# Editing a nanobody against a DUF3597 protein

Target, a DUF3597 domain-containing protein from Pseudomonadota: MDVVGKLEDLAARHPEKLNWKTSIVDLLKLLDLDSSPQARKELAGELGCPPEKMGDSAQMNTWLHKAVLQKLAENGGNVPPELLH

Starting nanobody (VHH): EVQLVESGGGLVQPGRSLTLSCAASGFRVILLPNGWYRQAPGKQRELVAAIDLLSTEYADSVKGRFTISRDNAKNSIYLQMNSLRPEDTALYYCAADDNEDGETYWGQGTQVTVSS

Predicted complex (target, then binder):
């Protein structure tokens, strides 16, 4: 199951309908992460948001949404099965 | 900077329980595959339990006795170890894999010793 499929499965189980594909706030809620403005700024810094985007919340949020999805896509939660043998 | 810090190890009698904790910093535990490994003296390090976005996996030797869990708000993972046996004696490590940089990050380990 790819990361999009995993996120759709999480969303189907979530009690709220979350627009995670378009909203960073909803994506963070889906992941059970703090979605407040301060928490978004902290996470953006942790993931390496360029300083010029940190001062404009719309630019930061757009960048952060892509960065979180990209991180999940590259690390999509696969357990290496060869390590179980 | 990525750090993983294990705690909760100790000396326990067979049949008892322990909970191991791993506090992560520098990454979010929901965003990377992570889990618990162990290494007994003279043996290779082995995966004990792993957790990803939706699923968990366990080594056959610990199924039904150990439970991995994740707390995203505390950025931590846990290993609940029940019905401990002398064969579970090992140094237990928390680890996370980041495919973007090709690195596996390891904690320093916490010793679990199961003995009468």
């Amino acid at each position: 199951m790819d990361v999009v499929g995993k996120l759709e499965d999480l969303a189907a189980r979530h009690p709220e309908k979350l627009n995670w594909k378009t909203s960073i706030v909803d994506l963070l809620k889906l992941l059970d992460l703090d979605s407040s403005p301060q928490a978004r700024k902290e996470l953006a810094g942790e993931l390496g948001c360029p300083p010029e985007k940190m001062g404009d919340s719309a630019q930061m949020n757009t960048w952060l949404h892509k960065a979180v999805l990209q991180k999940l896509a590259e690390n999509g939660g696969n357990v290496p099965p060869e390590l179980l043998h | 900077e990525v750090q993983l810090v294990e705690s909760g190890g100790g000396l326990v009698q067979p049949g008892r329980s322990l909970t191991l904790s791993c506090a992560a910093s520098g990454f979010r535990v929901i965003l990377l595959p992570n889990g618990w490994y162990r290494q007994a003296p003279g043996k290779q390090r082995e995966l004990v339990a792993a957790i990803d976005l939706l699923s968990t996996e366990y080594a056959d030797s610990v199924k039904g006795r150990f439970t991995i869990s994740r707390d995203n708000a505390k950025n931590s993972i846990y290993l609940q170890m029940n019905s401990l046996r002398p064969e579970d004696t090992a140094l237990y490590y928390c680890a996370a894999d980041d495919n973007e940089d090709g690195e596996t990050y390891w904690g320093q380990g916490t010793q679990v010793t199961v003995s009468s």

Residues are numbered sequentially along each chain, not by an antibody scheme. All structures and changes in binding were computed, not measured in the lab.

The site was largely helical, with leucines set among charged and polar residues. In the binder's CDR1, Leu31 lay against target Lys71 and Leu72, and Arg28 paired with target Glu46. In CDR2, Leu53 met target Lys6, Leu7 and Leu10. CDR3 made polar contacts with target Lys71, Glu74 and Asn75.

Each variant was built on, and compared with, the best design so far, called the reference. The starting nanobody was the first reference, and all edits were to the binder.

## 1. p.Gly26His, p.Leu31Trp, p.Pro33Ser and p.Asp52Tyr

Combining p.Gly26His, p.Leu31Trp and p.Pro33Ser in CDR1 with p.Asp52Tyr in CDR2 gave a variant that ranked lower and was dropped. In the reference, binder Leu31 rested on target Lys71 and Leu72, Pro33 touched target Asn75, Asp52 formed a salt bridge with target Lys6, and Gly26 grazed target Glu46. The variant could not be placed reliably, so its contacts were unknown and no single edit could be blamed.

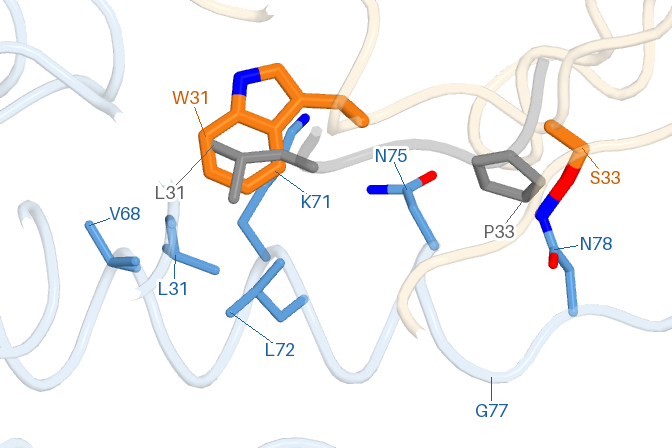
Edits p.Leu31Trp and p.Pro33Ser near target Lys71, Leu72 and Asn75, with old side chains in gray, new ones in orange and target residues in blue. These views use one predicted model apiece and draw its polar contacts as dashes; only those that persist from model to model count as bonds in the text.

## 2. p.Leu31Asn

With p.Leu31Asn alone, the nanobody was predicted to bind far more weakly, and the reference stood. No dependable pose emerged. Asparagine is close to leucine in size, but its amide needs hydrogen-bond partners, so it was probably a poor match for target Leu72 and the hydrocarbon stem of target Lys71.

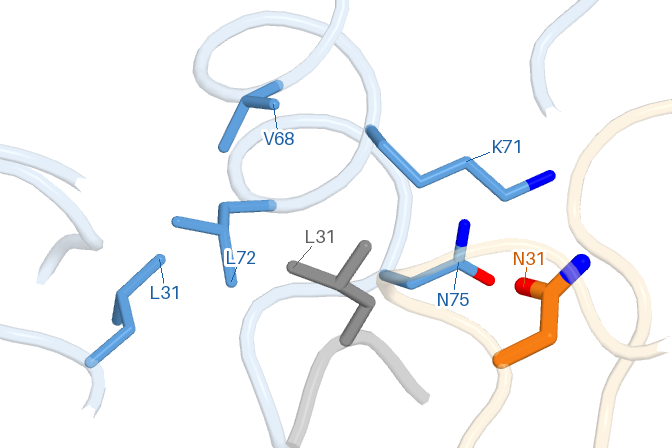
Edit p.Leu31Asn, laid onto the reference pose, with target Val68, Lys71 and Leu72.

## 3. p.Leu31Gln, p.Asp52Ile, p.Leu54Ile and p.Glu57Phe

The set p.Leu31Gln, p.Asp52Ile, p.Leu54Ile and p.Glu57Phe ranked far lower and was discarded. Its position on the target was uncertain. It again put an amide at binder position 31, while in CDR2 it removed the acid paired with target Lys6 and altered residues touching target Leu10 and Leu84. The result resembled variant 2, although any of the edits could have contributed.

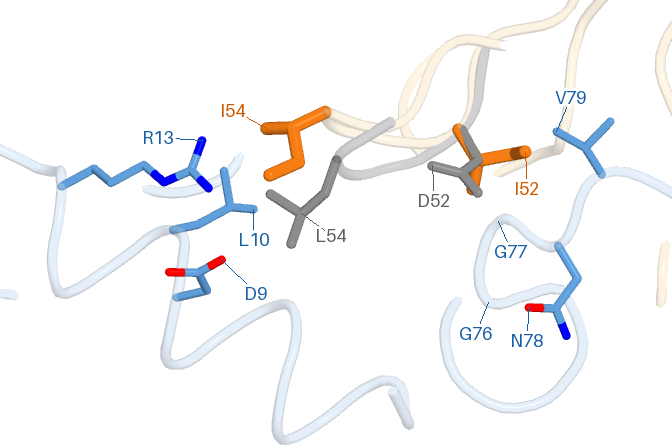
Edits p.Leu54Ile and p.Asp52Ile, overlaid on the reference pose, with target Asp9, Leu10, Gly77 and Asn78.

## 4. p.Leu54Asp

The CDR2 edit p.Leu54Asp was predicted to stabilize the complex and was carried forward. Leucine had lain across target Lys6, Asp9 and Leu10, a partly charged surface. Aspartate kept only the contact with Lys6 but added a salt bridge to it. Elsewhere, binder Arg28 gained a backbone hydrogen bond to target Glu46, and binder Leu53 drew away from target Leu7. A charged residue seemed to suit this spot better than a hydrophobic one.

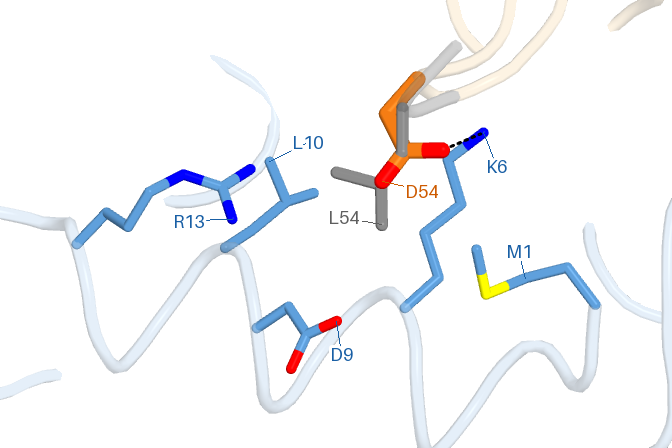
Edit p.Leu54Asp beside target Lys6, Asp9 and Leu10.

## 5. p.Leu53Phe

The variant carrying p.Leu53Phe ranked lower and was set aside. Binder Leu53 had contacted target Lys6, Leu10 and Leu72, and the larger ring also reached target Leu7 and Leu31. However, binder Asp52 lost its salt bridge to target Lys6, binder Ile30 left target Leu31, and binder Asn99 lost its backbone hydrogen bond to target Asn75. In this background, accommodating the ring may have cost more than its packing returned.

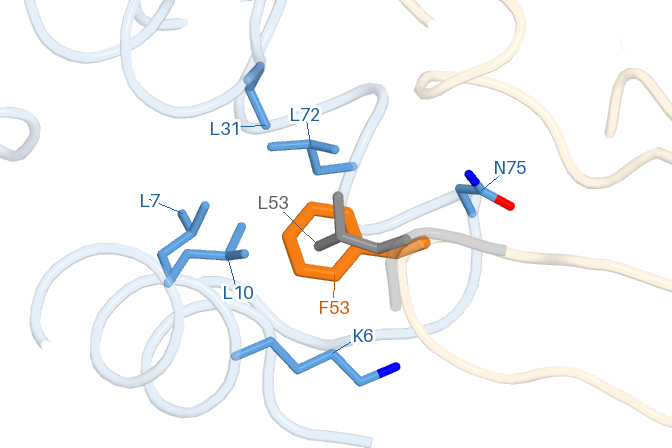
Edit p.Leu53Phe among target Lys6, Leu7, Leu10, Leu31 and Leu72.

## 6. p.Asp98Pro

In CDR3, p.Asp98Pro was predicted to destabilize the complex and was not kept. Aspartate had formed a salt bridge with target Lys71, whereas proline made no lasting contact. Binder Asn99 also lost its hydrogen bonds to target Glu74 and Asn75, and binder Glu100 its salt bridge to target Lys71. Besides removing a charge, proline restricts the backbone, which may have displaced these neighbors.

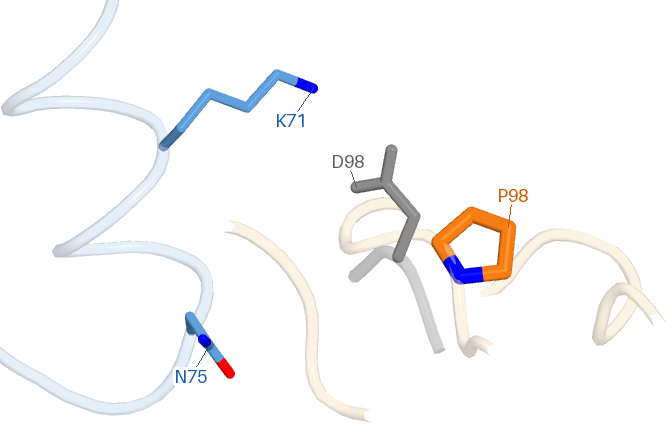
Edit p.Asp98Pro with target Lys71 and Asn75.

## 7. p.Leu53Thr

After p.Leu53Thr, the nanobody was predicted to bind much more weakly, leaving the reference unchanged. The variant had no trustworthy bound arrangement. Threonine is shorter and more polar than leucine, and probably could not cover the hydrophobic surface around target Leu10 and Leu72.

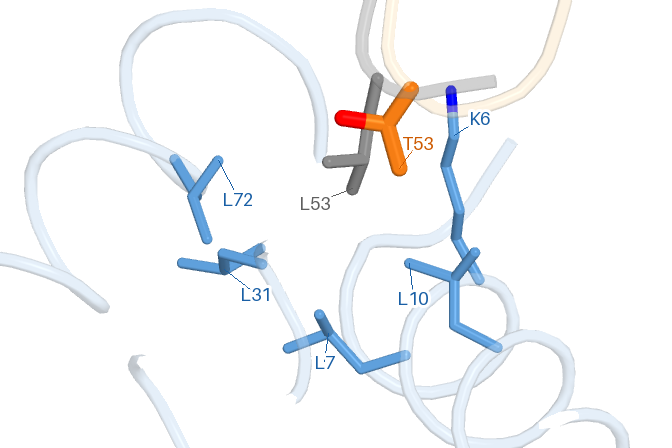
Edit p.Leu53Thr, superimposed on the reference pose, with target Lys6, Leu10 and Leu72.

## 8. p.Leu31Met

The conservative edit p.Leu31Met ranked lower and was dropped. Methionine retained leucine's contacts with target Lys71 and Leu72 and extended to target Leu43 and Val68. Meanwhile, binder Arg28 lost its backbone hydrogen bond to target Glu46, and binder Asp54 no longer packed against target Lys6. Hydrophobicity alone seemed insufficient here, perhaps because leucine's branched shape fitted better than a longer, more flexible chain.

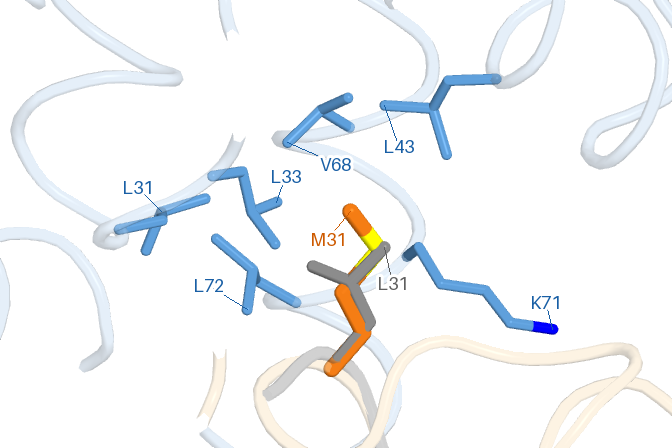
Edit p.Leu31Met near target Leu43, Val68, Lys71 and Leu72.

## 9. p.Asn99Gln

Lengthening a CDR3 amide through p.Asn99Gln gave a variant predicted to bind more weakly, so asparagine stayed. Its side chain had hydrogen-bonded to the backbone of target Glu74. Glutamine lost that bond and leaned on target Asn75, keeping the backbone hydrogen bond to that residue. The backbone bond from binder Arg28 to target Glu46 also disappeared. The extra methylene probably put the amide out of position.

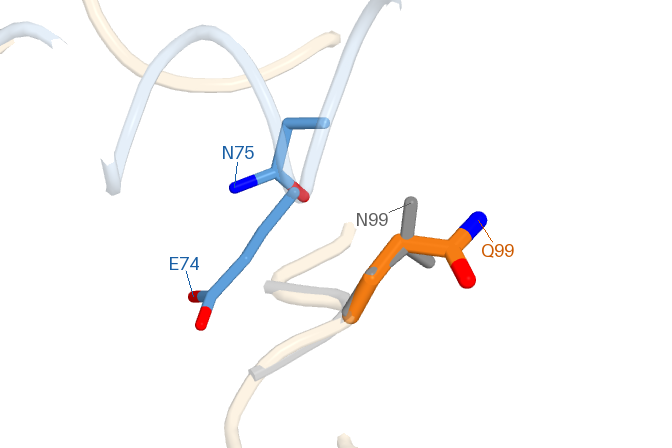
Edit p.Asn99Gln beside target Glu74 and Asn75.

## 10. p.Pro33Ile

With p.Pro33Ile in CDR1, the nanobody was predicted to bind more tightly and became the reference. Isoleucine touched target Asn75 as proline had, but the pose shifted. The backbone of binder Leu31 and the side chain of binder Asp98 gained hydrogen bonds to that asparagine, and binder Asn99 settled against target Glu74. Binder Glu100 moved away from the like charge of Glu74, while binder Phe27 and Arg28 gave up backbone bonds to target Glu46. The benefit may have come from this reseating around target Asn75.

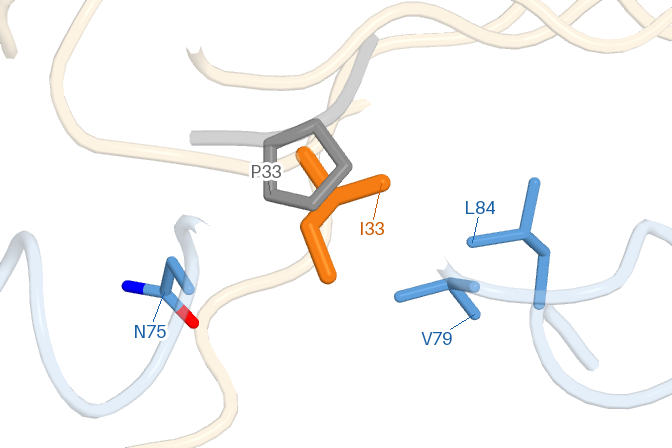
Edit p.Pro33Ile with target Asn75, Val79 and Leu84.

## 11. p.Asp97Arg

The charge reversal p.Asp97Arg ranked about level with the reference and was not adopted. Both versions of this CDR3 residue only brushed target Asn75, which may explain the tolerance. Elsewhere, binder Leu31 reached target Leu47, binder Asp71 approached the like charge of target Asp32, and CDR3 lost some packing against target Lys71 and Glu74.

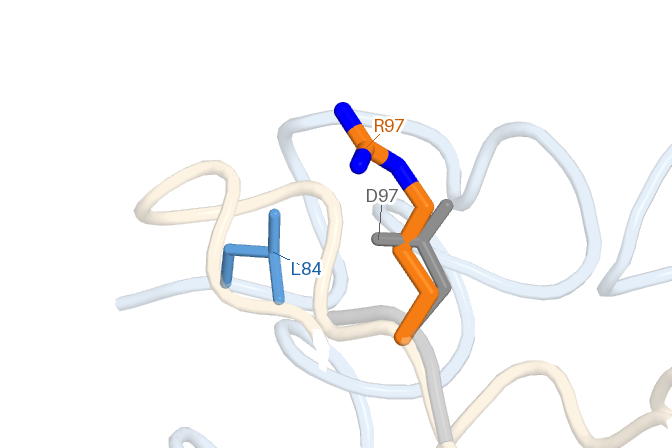
Edit p.Asp97Arg with target Leu84.

## 12. p.Leu32Thr, p.Ala50Tyr, p.Glu57Ile and p.Asn99Val

Together, p.Leu32Thr, p.Ala50Tyr, p.Glu57Ile and p.Asn99Val were predicted to destabilize the complex greatly, and none was kept. Binder positions 32, 50 and 57 had little or no target contact before or after. Valine at 99 preserved the backbone bond to target Asn75 but lost both the hydrogen bond and the packing with target Glu74. Binder Leu53 also withdrew from target Leu72, and binder Glu100 neared the like charge of target Glu74. The missing hydrogen bond echoed variant 9, but its share of the effect could not be isolated.

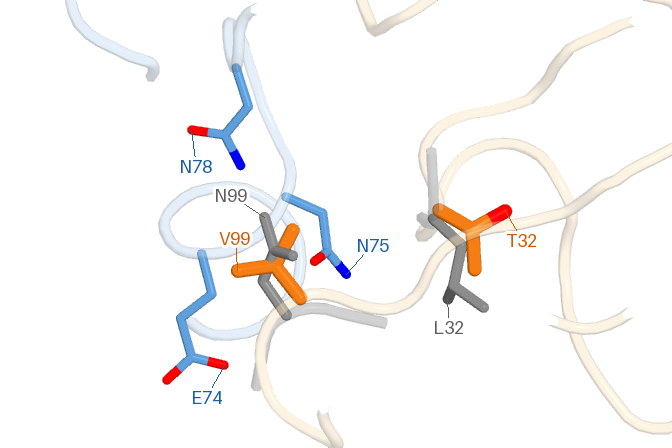
Edits p.Asn99Val and p.Leu32Thr near target Glu74, Asn75 and Asn78.

## 13. p.Asp52Ser, p.Leu53Phe, p.Ser55Gly and p.Asp97Arg

The variant combining p.Asp52Ser, p.Leu53Phe, p.Ser55Gly and p.Asp97Arg ranked higher, and all four edits entered the reference. Binder Asp52 had by then been hydrogen-bonded to the backbone of target Asn78; serine bonded instead to the backbones of target Gly76 and Gly77. Phe53 kept leucine's contacts, added target Val3, Leu31 and Gly76, and made a backbone hydrogen bond to target Lys6. Binder Gly55 and Arg97 only skimmed the surface.

Binder Asp54 exchanged its salt bridge and packing with target Lys6 for contact with target Met1 and a backbone bond to target Gly76, while binder Leu31 reached target Leu47. Phenylalanine alone had ranked lower in variant 5. Smaller neighbors, or the earlier shift in pose, may have made room for it, but the gain could be assigned only to the whole set.

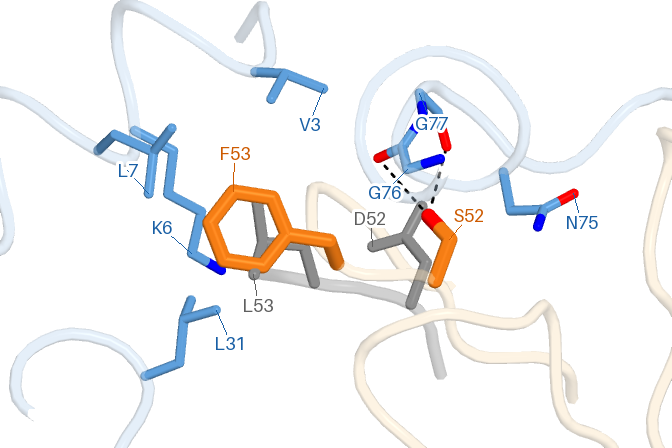
Edits p.Leu53Phe and p.Asp52Ser with target Val3, Lys6, Leu7, Gly76 and Gly77.

## 14. p.Ile30Val

Trimming a CDR1 side chain with p.Ile30Val was predicted to stabilize the complex, and the edit was retained. Isoleucine had touched target Leu31 and Leu33, whereas valine touched only the latter. Binder Asp54 regained its packing against target Lys6. The smaller residue may have eased the fit, though the contacts did not clearly explain the gain.

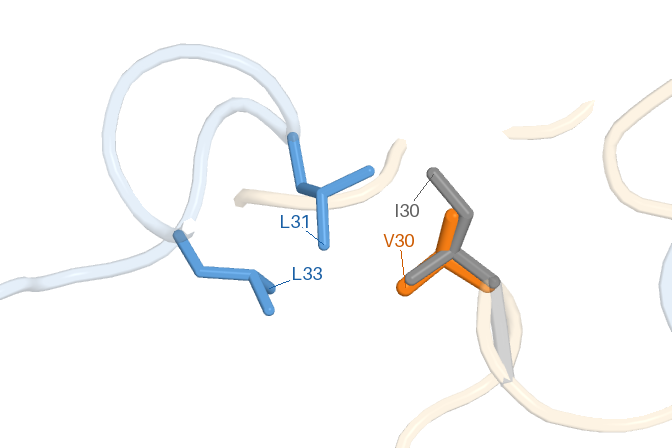
Edit p.Ile30Val beside target Leu31 and Leu33.

## 15. p.Asp98Ile

The p.Asp98Ile variant was predicted to bind far more weakly and was discarded. Aspartate had paired with target Lys71 and hydrogen-bonded to target Asn75, despite the nearby negative charge of target Glu74. Isoleucine offered only a backbone bond to Asn75. Farther away, binder Arg28 lost target Leu43 and Glu46, and binder Ser52 lost its bond to target Gly76. New contacts, including a hydrogen bond from binder Asn99 to target Lys71, did not compensate. Together with variant 6, this suggested that Asp98 helped anchor the binder.

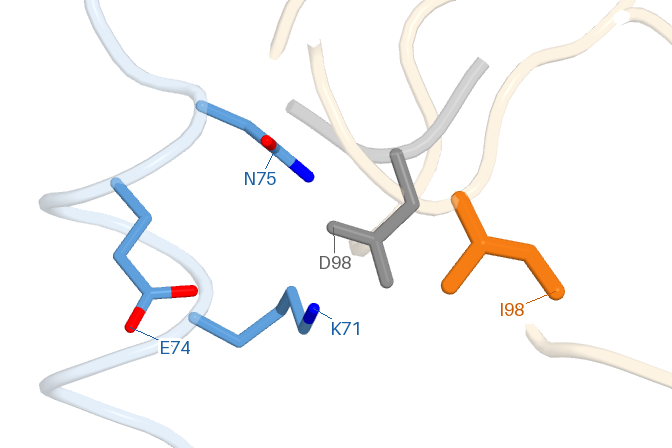
Edit p.Asp98Ile with target Lys71, Glu74 and Asn75.

## 16. p.Glu57Asn

In CDR2, p.Glu57Asn left predicted binding essentially unchanged, so glutamate remained. Both residues rested against target Val79, and asparagine added a hydrogen bond to its backbone. That bond may have done little more than replace one with water.

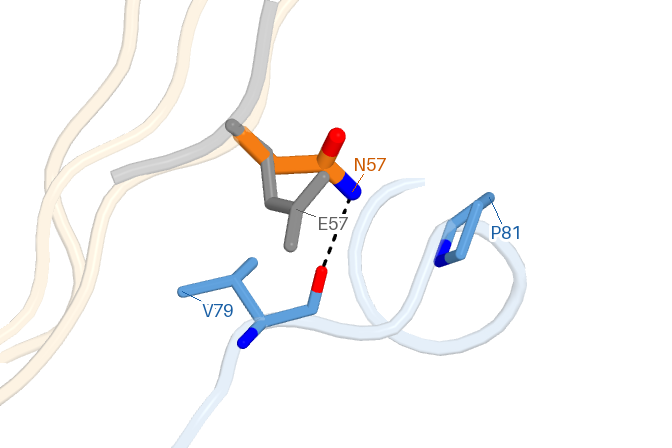
Edit p.Glu57Asn near target Val79 and Pro81.

## 17. p.Glu100Arg

Reversing a CDR3 charge with p.Glu100Arg gave about the same rank, and the reference held. Glutamate had paired with target Lys71 while sitting near the like charge of target Glu74. Arginine instead lay along Glu74 and formed a salt bridge with it, apparently an even trade.

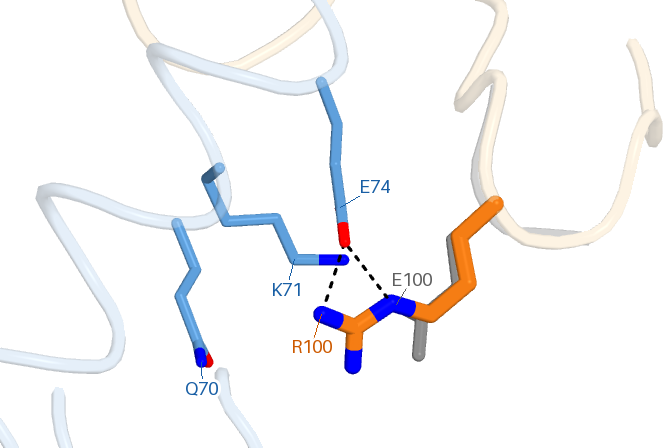
Edit p.Glu100Arg with target Gln70, Lys71 and Glu74.

## The best design

The best design was variant 14: EVQLVESGGGLVQPGRSLTLSCAASGFRVVLLINGWYRQAPGKQRELVAAISFDGTEYADSVKGRFTISRDNAKNSIYLQMNSLRPEDTALYYCAARDNEDGETYWGQGTQVTVSS

It carried p.Ile30Val, p.Pro33Ile, p.Asp52Ser, p.Leu53Phe, p.Leu54Asp, p.Ser55Gly and p.Asp97Arg. It ranked far higher than the starting nanobody, and its interface was predicted with confidence.

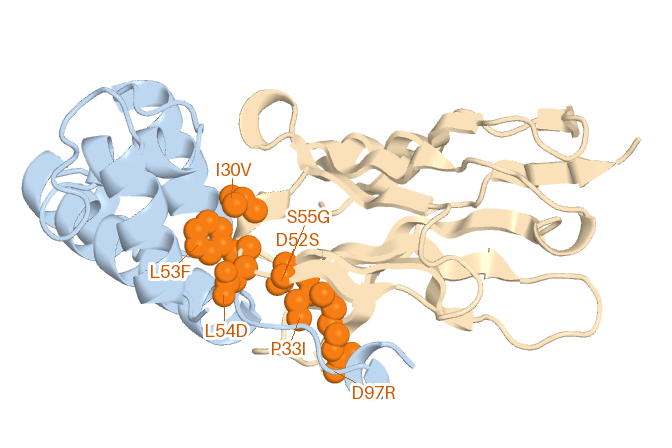
The whole final complex, with the target in pale blue, the binder in pale orange and side chains that differ from the start as orange spheres.

## What the predictions favored

The predictions favored hydrophobic anchors at binder positions 31 and 53. At 31, leucine against target Leu47, Lys71 and Leu72 outranked both methionine and asparagine. Position 53 needed a sizable nonpolar side chain for the patch around target Leu7, Leu10 and Leu72. Phenylalanine was favored there only in a combination that included the small Ser52 and Gly55, near target Gly76.

Around these anchors, specific polar partners were preferred: binder Asp98 for target Lys71 and Asn75, and binder Asn99 for the backbone of target Glu74. Elsewhere in the binder, aspartate outranked leucine at 54, isoleucine outranked proline at 33, and valine outranked isoleucine at 30. Binder Arg28 paired with target Glu46, and framework Tyr37 and Leu47 covered target Leu84, but these positions were never edited. Binder positions 57, 97 and 100 tolerated the single changes tried.

The predictions argued against polar residues at binder 31 or 53, proline or isoleucine at 98, and a longer amide at 99. Extra contacts at an edited residue were a poor guide on their own, since some came with losses elsewhere in the interface.